# Stepwise mutation of a nanobody against a DUF2383 domain-containing protein

The target was a DUF2383 domain-containing protein from *Thiomonas*.

Target sequence: MPSRSTDPLQALKTMLDDARKAYLDTLQACDRAVRRGDDSALDALQRDAANRFAVLQHLAQQWPLRAARHTPWTMPDPAAHPSAKQPPHQ

Starting nanobody, numbered sequentially along the chain: QVQLVEYGGGSVQAGGYLRLSCVASGSSFFIYIMGWYRQAPGKERELVASISLSGITEYADSVKGRFTISRDNAKNTVYLQMNSLKPEDTAVYYCAAQYGSRRRFDYWGQGTQVTVSS

A model of the two together, with the target as the first chain:
Amino acid sequence: MPSRSTDPLQALKTMLDDARKAYLDTLQACDRAVRRGDDSALDALQRDAANRFAVLQHLAQQWPLRAARHTPWTMPDPAAHPSAKQPPHQ
Amino acid sequence: QVQLVEYGGGSVQAGGYLRLSCVASGSSFFIYIMGWYRQAPGKERELVASISLSGITEYADSVKGRFTISRDNAKNTVYLQMNSLKPEDTAVYYCAAQYGSRRRFDYWGQGTQVTVSS
């Protein structure tokens, strides 16, 4: 039993949002390493991204068990966002 | 190593639509830049669309506004939604994957035929 009552749904959502941000930030760092030609940095970031994706998948699996009556949390996909379809020209 | 298989090709009348998918197997799909290329008979292979790890997209001028590339890292899949198809879109479409800073695609699918008749 937790010693202090925090809304379990909100706590899980916060953990998921933090994990999502960390994963997406790492993907953006990978993109920057590619643009600057830094394959050594990309190799290291690849391992970080794999670890952060695994954490995110683990936490996401807990979402339906705890929050079935609420809006489902879904795995992030940068390409599924309408704003990520195409960069501006120039 | 990644292996790529394209799905969703076929024949459609001009003005129609198709959605291609490319399913990746092997390690670490999410670290590849993914692209769609096409090759019409007697022509050189050309880049149609690409999508970076973080979702930055690029398109050939000939398909802008009609085609949309997307990816689903949880399903190891990249998609090409093709709307307002024209006979000049007729080609074999290839999925490709690039790793590293060298701007070249190292891994290729076998291709899927798209035929657009007037």
């Amino acid at each position: 039993m937790p010693s202090r009552s925090t809304d379990p749904l909100q706590a899980l959502k916060t953990m998921l949002d933090d994990a999502r941000k960390a994963y997406l930030d790492t993907l953006q760092a990978c993109d920057r390493a590619v643009r600057r030609g830094d394959d050594s940095a990309l190799d290291a970031l690849q391992r970080d991204a794999a670890n952060r994706f695994a954490v995110l998948q683990h936490l996401a699996q807990q979402w339906p068990l705890r929050a079935a009556r609420h809006t489902p949390w879904t795995m992030p996909d940068p390409a599924a966002h309408p704003s990520a379809k195409q960069p501006p020209h120039q | 190593q990644v292996q790529l298989v394209e799905y969703g090709g076929g024949s459609v009348q001009a003005g129609g639509y198709l959605r291609l998918s490319c399913v990746a197997s092997g390690s670490s799909f999410f670290i590849y830049i993914m692209g769609w290329y096409r090759q019409a008979p007697g022509k050189e292979r050309e880049l149609v669309a690409s999508i970076s790890l973080s979702g930055i997209t690029e398109y050939a001028d000939s398909v802008k506004g009609r085609f949309t590339i997307s990816r689903d890292n949880a399903k190891n899949t990249v998609y090409l939604q093709m709307n307002s198809l024209k006979p000049e879109d007729t080609a074999v479409y290839y999925c490709a994957a690039q790793y590293g800073s060298r701007r070249r695609f190292d891994y290729w699918g076998q291709g899927t035929q798209v035929t657009v008749s007037s």

The structures and binding effects described here were all computed; none was measured.

1. Step 1 was the mutation G100I, in CDR3 of the nanobody. It was predicted to be harmful, and the starting design remained the parent. G100 had only grazed V34 and L42 of the target. With I100 the model settled on no trustworthy pose, so no replacement contacts can be described. Glycine has no side chain, and the bulk of isoleucine was probably hard to accommodate so close to the target.

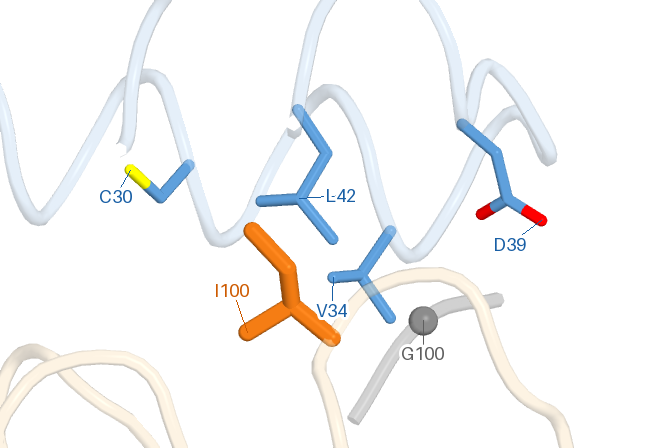
Close-up of G100I, laid onto the parent's pose, with the old side chain in gray, the new one in orange and target residues C30, V34, D39 and L42 in blue. Throughout, dashed lines are the polar contacts of just the one model drawn; the text counts only contacts that most of the models share.

2. Step 2 introduced S52P in CDR2. The modelled interface deteriorated, and the mutation was not carried forward. In the parent, S52 hydrogen-bonded to the target's D31. Proline has no hydroxyl group with which to keep that bond, which is a likely reason for the loss. The pose of the variant was too uncertain to show what P52 did instead.

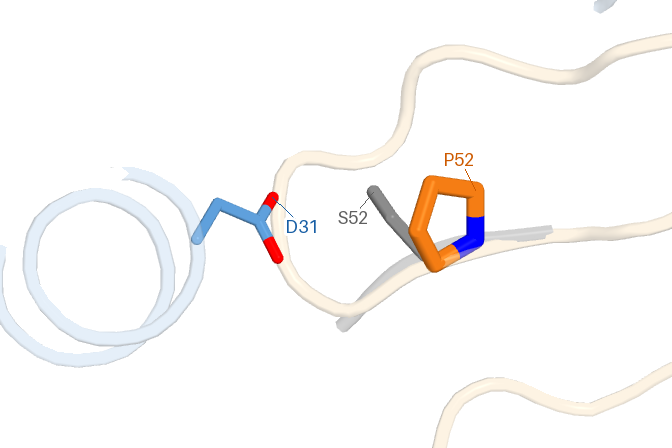
Close-up of S52P, laid onto the parent's pose, with target residue D31.

3. In step 3, L53T altered the neighbouring CDR2 position. This mutation was expected to reduce affinity, so the parent stayed unchanged. L53 had packed against the target's C30, while its backbone hydrogen-bonded to D31. Threonine is smaller and more polar than leucine, and so probably a poorer partner for C30. The model gave no reliable placement for T53, and the fate of the backbone bond is unknown.

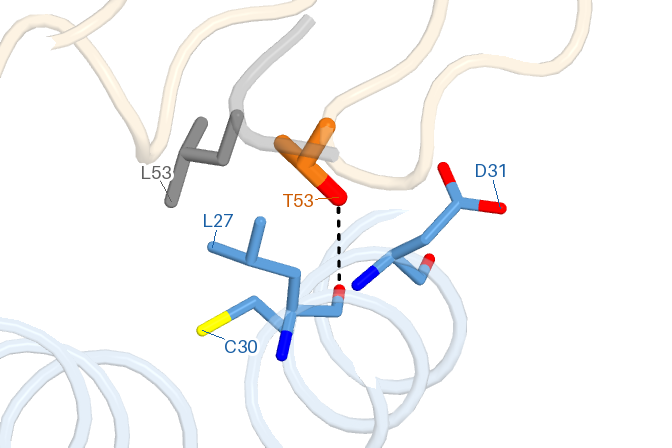
Close-up of L53T, with target residues L27, C30 and D31.

4. Step 4 was I31T, in CDR1. It was predicted to be helpful, and the nanobody carrying T31 became the new parent. I31 had packed on the target's Q46. T31 kept that packing, and its backbone added a hydrogen bond to the same residue. A polar threonine probably suits the polar Q46 better than a purely hydrophobic isoleucine does, although the new bond did not come from the side chain itself.

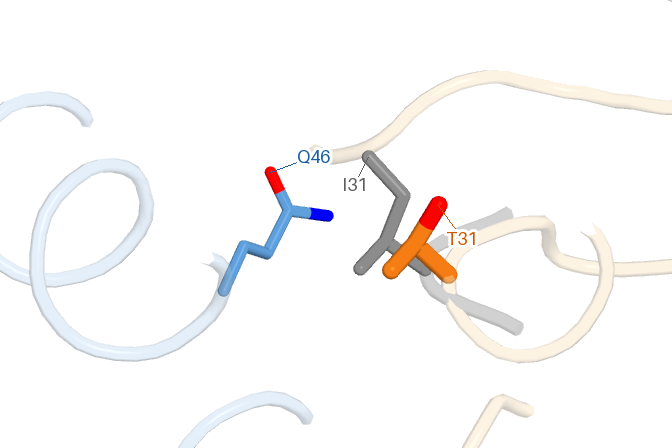
Close-up of I31T, with target residue Q46.

5. Step 5 combined two CDR2 mutations, L53I/I56P. Together they were predicted to stabilize the complex, and both were carried forward. I53 packed on L27 as well as C30 of the target and retained the backbone hydrogen bond to D31. Position 56 stayed marginal: I56 had brushed D31 and R35, whereas P56 brushed only D31. The pose shifted, and T31 lost its backbone bond to Q46. The wider hydrophobic contact of I53 may have outweighed that loss, but the two mutations were not tested separately.

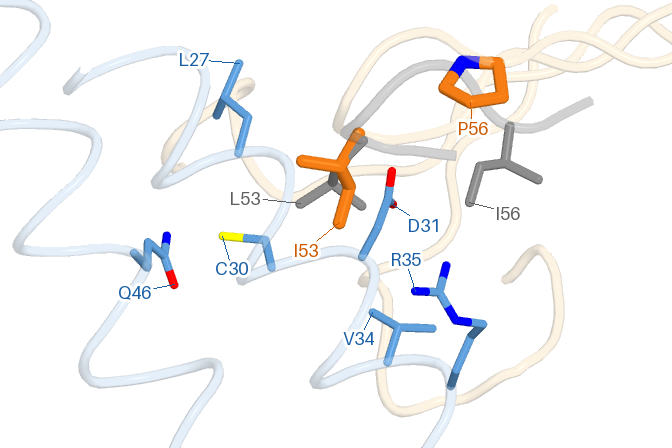
Close-up of L53I/I56P, with target residues L27, C30, D31, V34, R35 and Q46.

6. Step 6 paired F30V in CDR1 with S54F in CDR2. The double mutation was predicted to destabilize the complex severely, and the parent was kept. F30 had packed on Y23, A50 and F53 of the target. S54 had packed on L27 and Q28 and hydrogen-bonded to D31 through both its backbone and its side chain. Phenylalanine cannot supply the hydroxyl's bond to D31, which may have contributed. No dependable pose emerged, and the harm cannot be divided between the two positions.

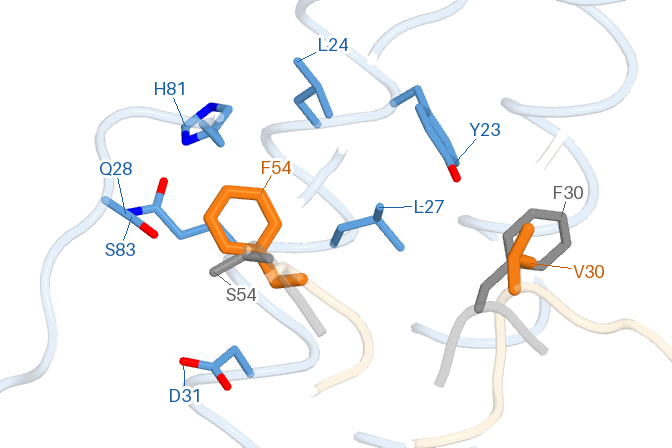
Close-up of F30V/S54F, with target residues Y23, L24, L27, Q28, D31, H81 and S83.

7. Step 7 joined S52V in CDR2 to G100A in CDR3. A large loss of affinity was expected, and neither mutation was kept. In this parent both positions made only slight contact with the target, S52 with D31 and G100 with V34 and L42. Valine removes a polar group beside a charged aspartate, and alanine adds bulk where there was none; either change might have hurt. The variant had no reliable pose, so the contacts cannot settle the question.

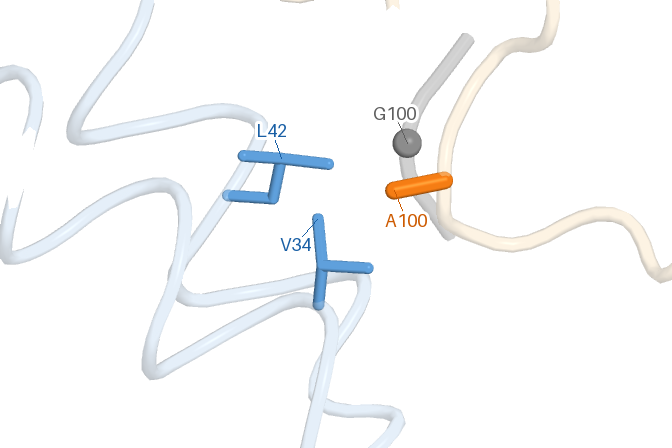
Close-up of G100A from the double mutation S52V/G100A, laid onto the parent's pose, with target residues V34 and L42.

8. Step 8 tested T31K in CDR1 together with G55D in CDR2. The modelled interface deteriorated greatly, leaving the parent in place. K31 still packed on the target's Q46, as T31 had. G55 had lightly touched D31, P78 and A79, whereas D55 came near D77, another acidic residue. Repulsion between these like charges is a plausible cause. The pose also shifted, costing R71 its packing on P78 and R103 its hydrogen bond to the backbone of V34. The contribution of T31K remains unresolved.

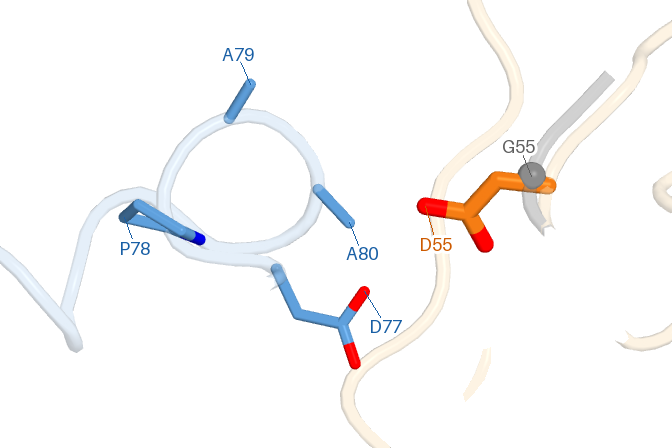
Close-up of G55D from the double mutation T31K/G55D, with target residues D77, P78, A79 and A80.

9. Step 9 returned to CDR3 with G100E. The mutation was predicted to be harmful and was set aside. It placed the negatively charged E100 near the target's D39, and repulsion there probably weighed against it. The shifted pose did bring gains: the T31 backbone bonded to Q46, and S101 packed on V34 and made a backbone hydrogen bond to D39. R103, however, lost its bond to the backbone of V34. On balance the prediction remained unfavourable.

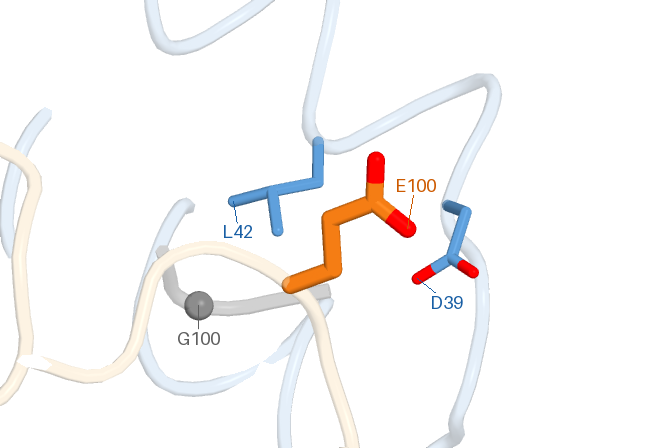
Close-up of G100E, with the old binder laid onto the new pose and target residues D39 and L42.

10. Step 10 was F30M, in CDR1. It was expected to enhance affinity, and M30 joined the parent. F30 had packed on Y23, A50 and F53 of the target; M30 kept A50 and F53, and exchanged Y23 for A49. Methionine is hydrophobic but not aromatic, and its slimmer side chain may suit a surface containing two alanines. Elsewhere, S101 gained packing on V34 and a backbone hydrogen bond to D39, while R103 lost its bond to the V34 backbone.

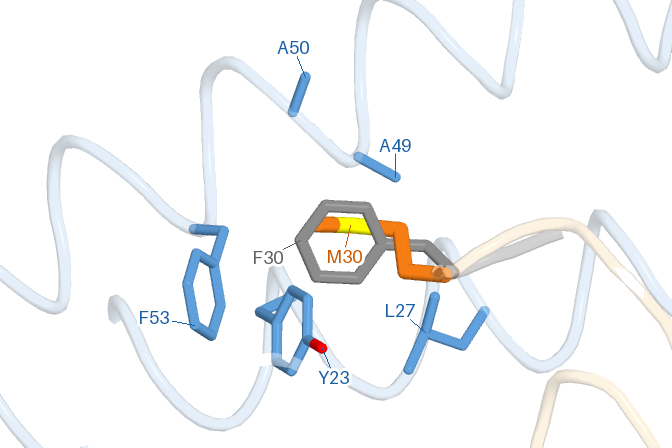
Close-up of F30M, with target residues Y23, L27, A49, A50 and F53.

11. Step 11 placed a serine at CDR2 position 53, as I53S. The complex was predicted to be strongly destabilized, and I53 was retained. In the parent, I53 packed on L27 and C30 of the target, with its backbone bonded to D31. Serine is small and polar, so it probably could not replace the hydrophobic contact. The model found no trustworthy pose for S53, which leaves its actual contacts unknown.

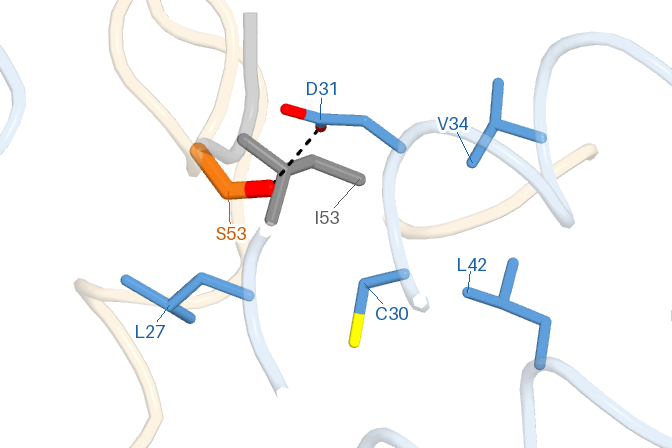
Close-up of I53S, with target residues L27, C30, D31, V34 and L42.

12. Step 12 examined E58F, at the edge of CDR2. This, too, was predicted to be harmful, and the parent did not change. Neither E58 nor F58 held a steady contact with the target, and no other contact was seen to change. The model's contacts therefore do not explain the result.

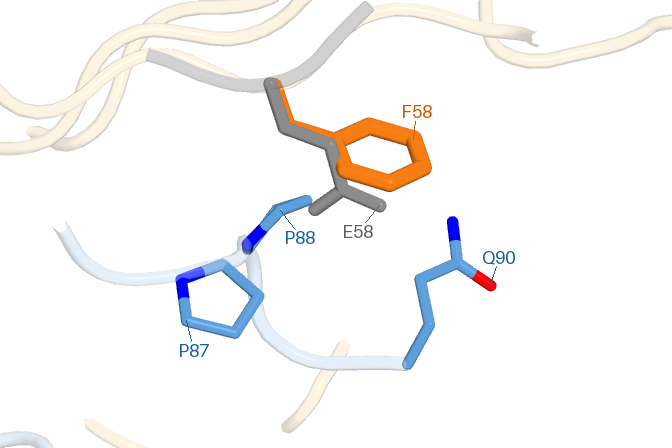
Close-up of E58F, with target residues P87, P88 and Q90.

13. Step 13 combined G55S in CDR2 with F105V in CDR3. The pair was predicted to be harmless but brought no benefit, so the parent was retained. S55 brushed D31 alone, where G55 had also touched P78 and A79 of the target. Position 105 had no steady target contact before or after the change. The pose shifted and S101 lost its packing on V34, yet the overall prediction barely moved.

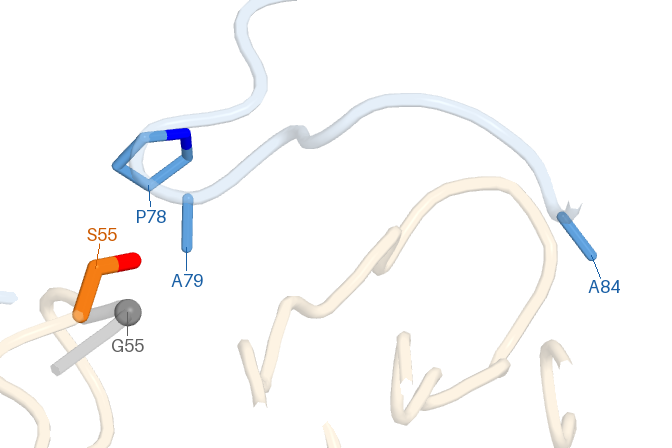
Close-up of G55S from the double mutation G55S/F105V, with target residues P78, A79 and A84.

14. In step 14 the CDR2 mutation was S54V. It was expected to reduce affinity and was not adopted. V54 still packed on L27 and Q28, and also on D31, but both of S54's hydrogen bonds to D31 were gone. The backbone bond from I53 to D31 disappeared as well. M30 gained packing on L27, apparently too little to compensate. Valine's lack of a polar group beside the charged aspartate is the likeliest weakness.

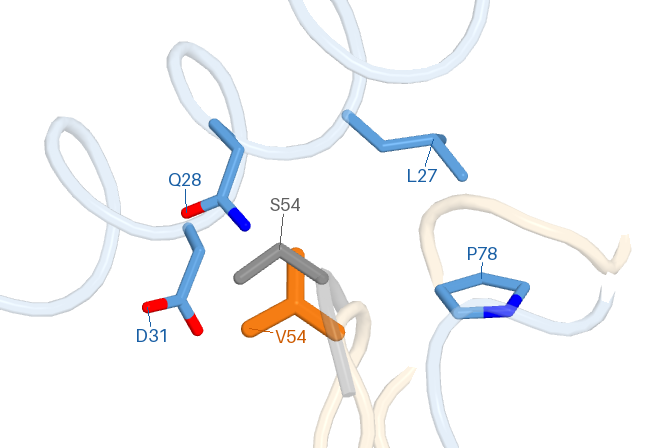
Close-up of S54V, with target residues L27, Q28, D31 and P78.

15. Step 15 brought together two CDR3 mutations, G100S/R103Y. The modelled interface deteriorated sharply, and the parent stood. S100 skimmed D39 and L42 of the target but no longer V34, which G100 had also touched. R103 had only brushed R35, and Y103 found no steady contact. Y99 meanwhile lost its packing on L42. That loss may explain part of the decline, but the mutation responsible cannot be identified.

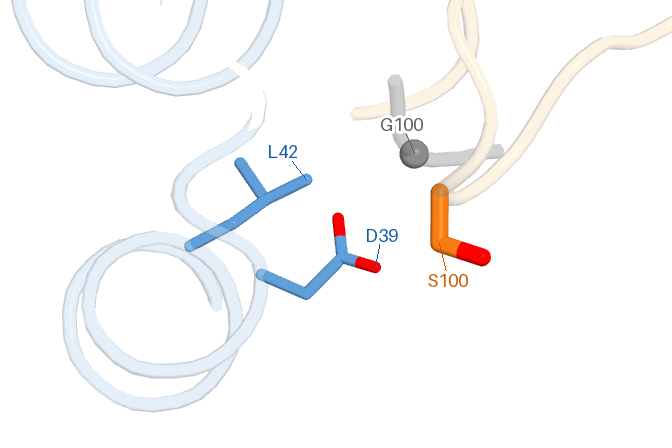
Close-up of G100S from the double mutation G100S/R103Y, with target residues D39 and L42.

16. Step 16 was S54Q, in CDR2. A strongly harmful effect was predicted, and S54 was kept. Q54 packed on Q28 and D31 and still hydrogen-bonded to D31 through its side chain. It lost the packing on L27 and its own backbone bond to D31, and I53 lost its backbone bond there too. M30 gained packing on L27. Glutamine is polar but much larger than serine, so size was probably the problem.

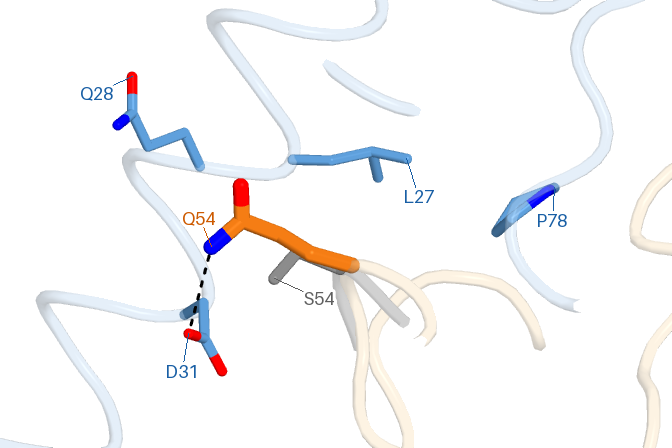
Close-up of S54Q, with target residues L27, Q28, D31 and P78.

17. Step 17 paired I53L with E58D, both in CDR2. The combination was predicted to destabilize the complex severely and was not carried forward. L53 kept the backbone hydrogen bond to the target's D31 but lost the packing on L27 and C30, a probable source of harm. Position 58 again had no steady contact. T31 exchanged its side-chain bond to Q46 for a backbone one, and Y99 lost its packing on L42. The share due to E58D is unknown.

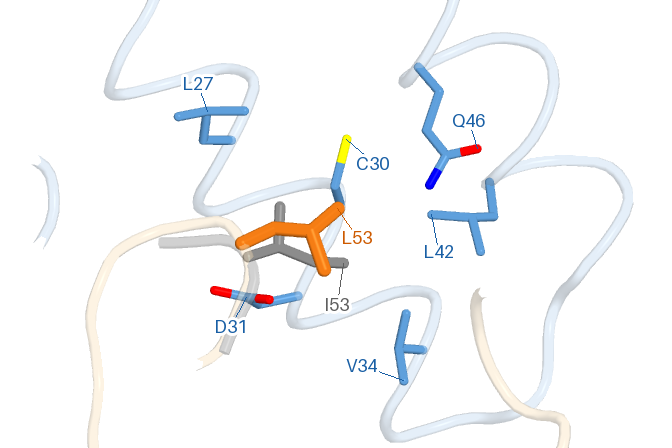
Close-up of I53L from the double mutation I53L/E58D, with target residues L27, C30, D31, V34, L42 and Q46.

18. Step 18 was I51T, in CDR2. It was expected to reduce affinity, and the parent was left as it stood. I51 had packed on the target's A79, which T51 only skimmed. The backbone of R71 gained a hydrogen bond to D77, but this did not rescue the prediction. Threonine is less hydrophobic than isoleucine, and so probably a weaker partner for alanine.

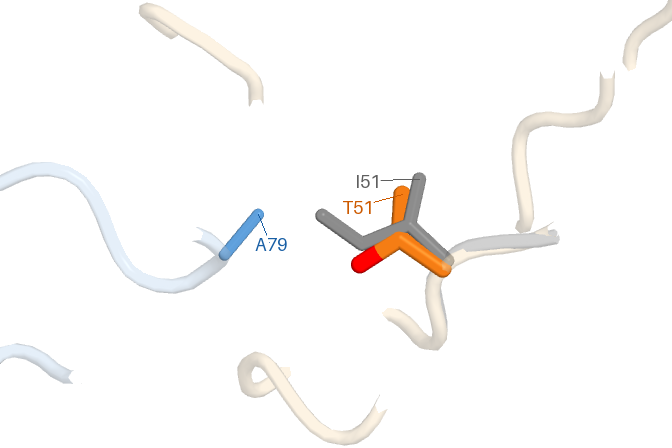
Close-up of I51T, with target residue A79.

The best design overall was therefore the parent established at step 10, carrying F30M/I31T/L53I/I56P. Its predicted improvement over the starting nanobody was large.

Final nanobody: QVQLVEYGGGSVQAGGYLRLSCVASGSSFMTYIMGWYRQAPGKERELVASISISGPTEYADSVKGRFTISRDNAKNTVYLQMNSLKPEDTAVYYCAAQYGSRRRFDYWGQGTQVTVSS

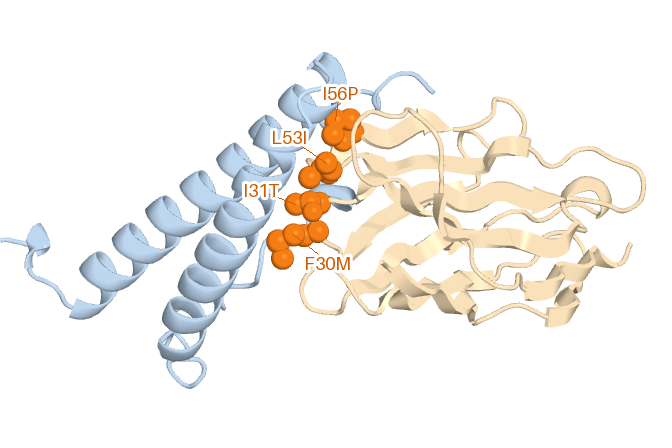
The whole final complex, with the target in pale blue, the nanobody in pale orange and the side chains that differ from the start as orange spheres.

The predictions favor a binder that presents compact hydrophobic side chains and small polar groups to this helical surface. In CDR2, I53 covers L27 and C30; polar replacements at position 53 fared badly, and leucine did so when joined to E58D. I51 serves A79. S54 needs to be both small and polar to bond with D31: valine lost the polarity, and glutamine was too large. S52 is also best left alone, though its valine variant was tested only alongside G100A.

In CDR1, M30 suits the hydrophobic patch of A49, A50 and F53, while T31 suits Q46. In CDR3, Y99 and S101 reach L42, D43, Q46, V34, G37 and D39, and framework N73 bonds to Y23; these three were never varied. G100 is best kept as glycine, since every side chain tried there accompanied a worse prediction, two of them in double mutations. Acidic side chains facing D39 or D77 are best avoided, although the evidence near D77 comes from a double mutation. Position 58 is a caution: changes there were unfavourable, one of them in combination, without any contact to explain why.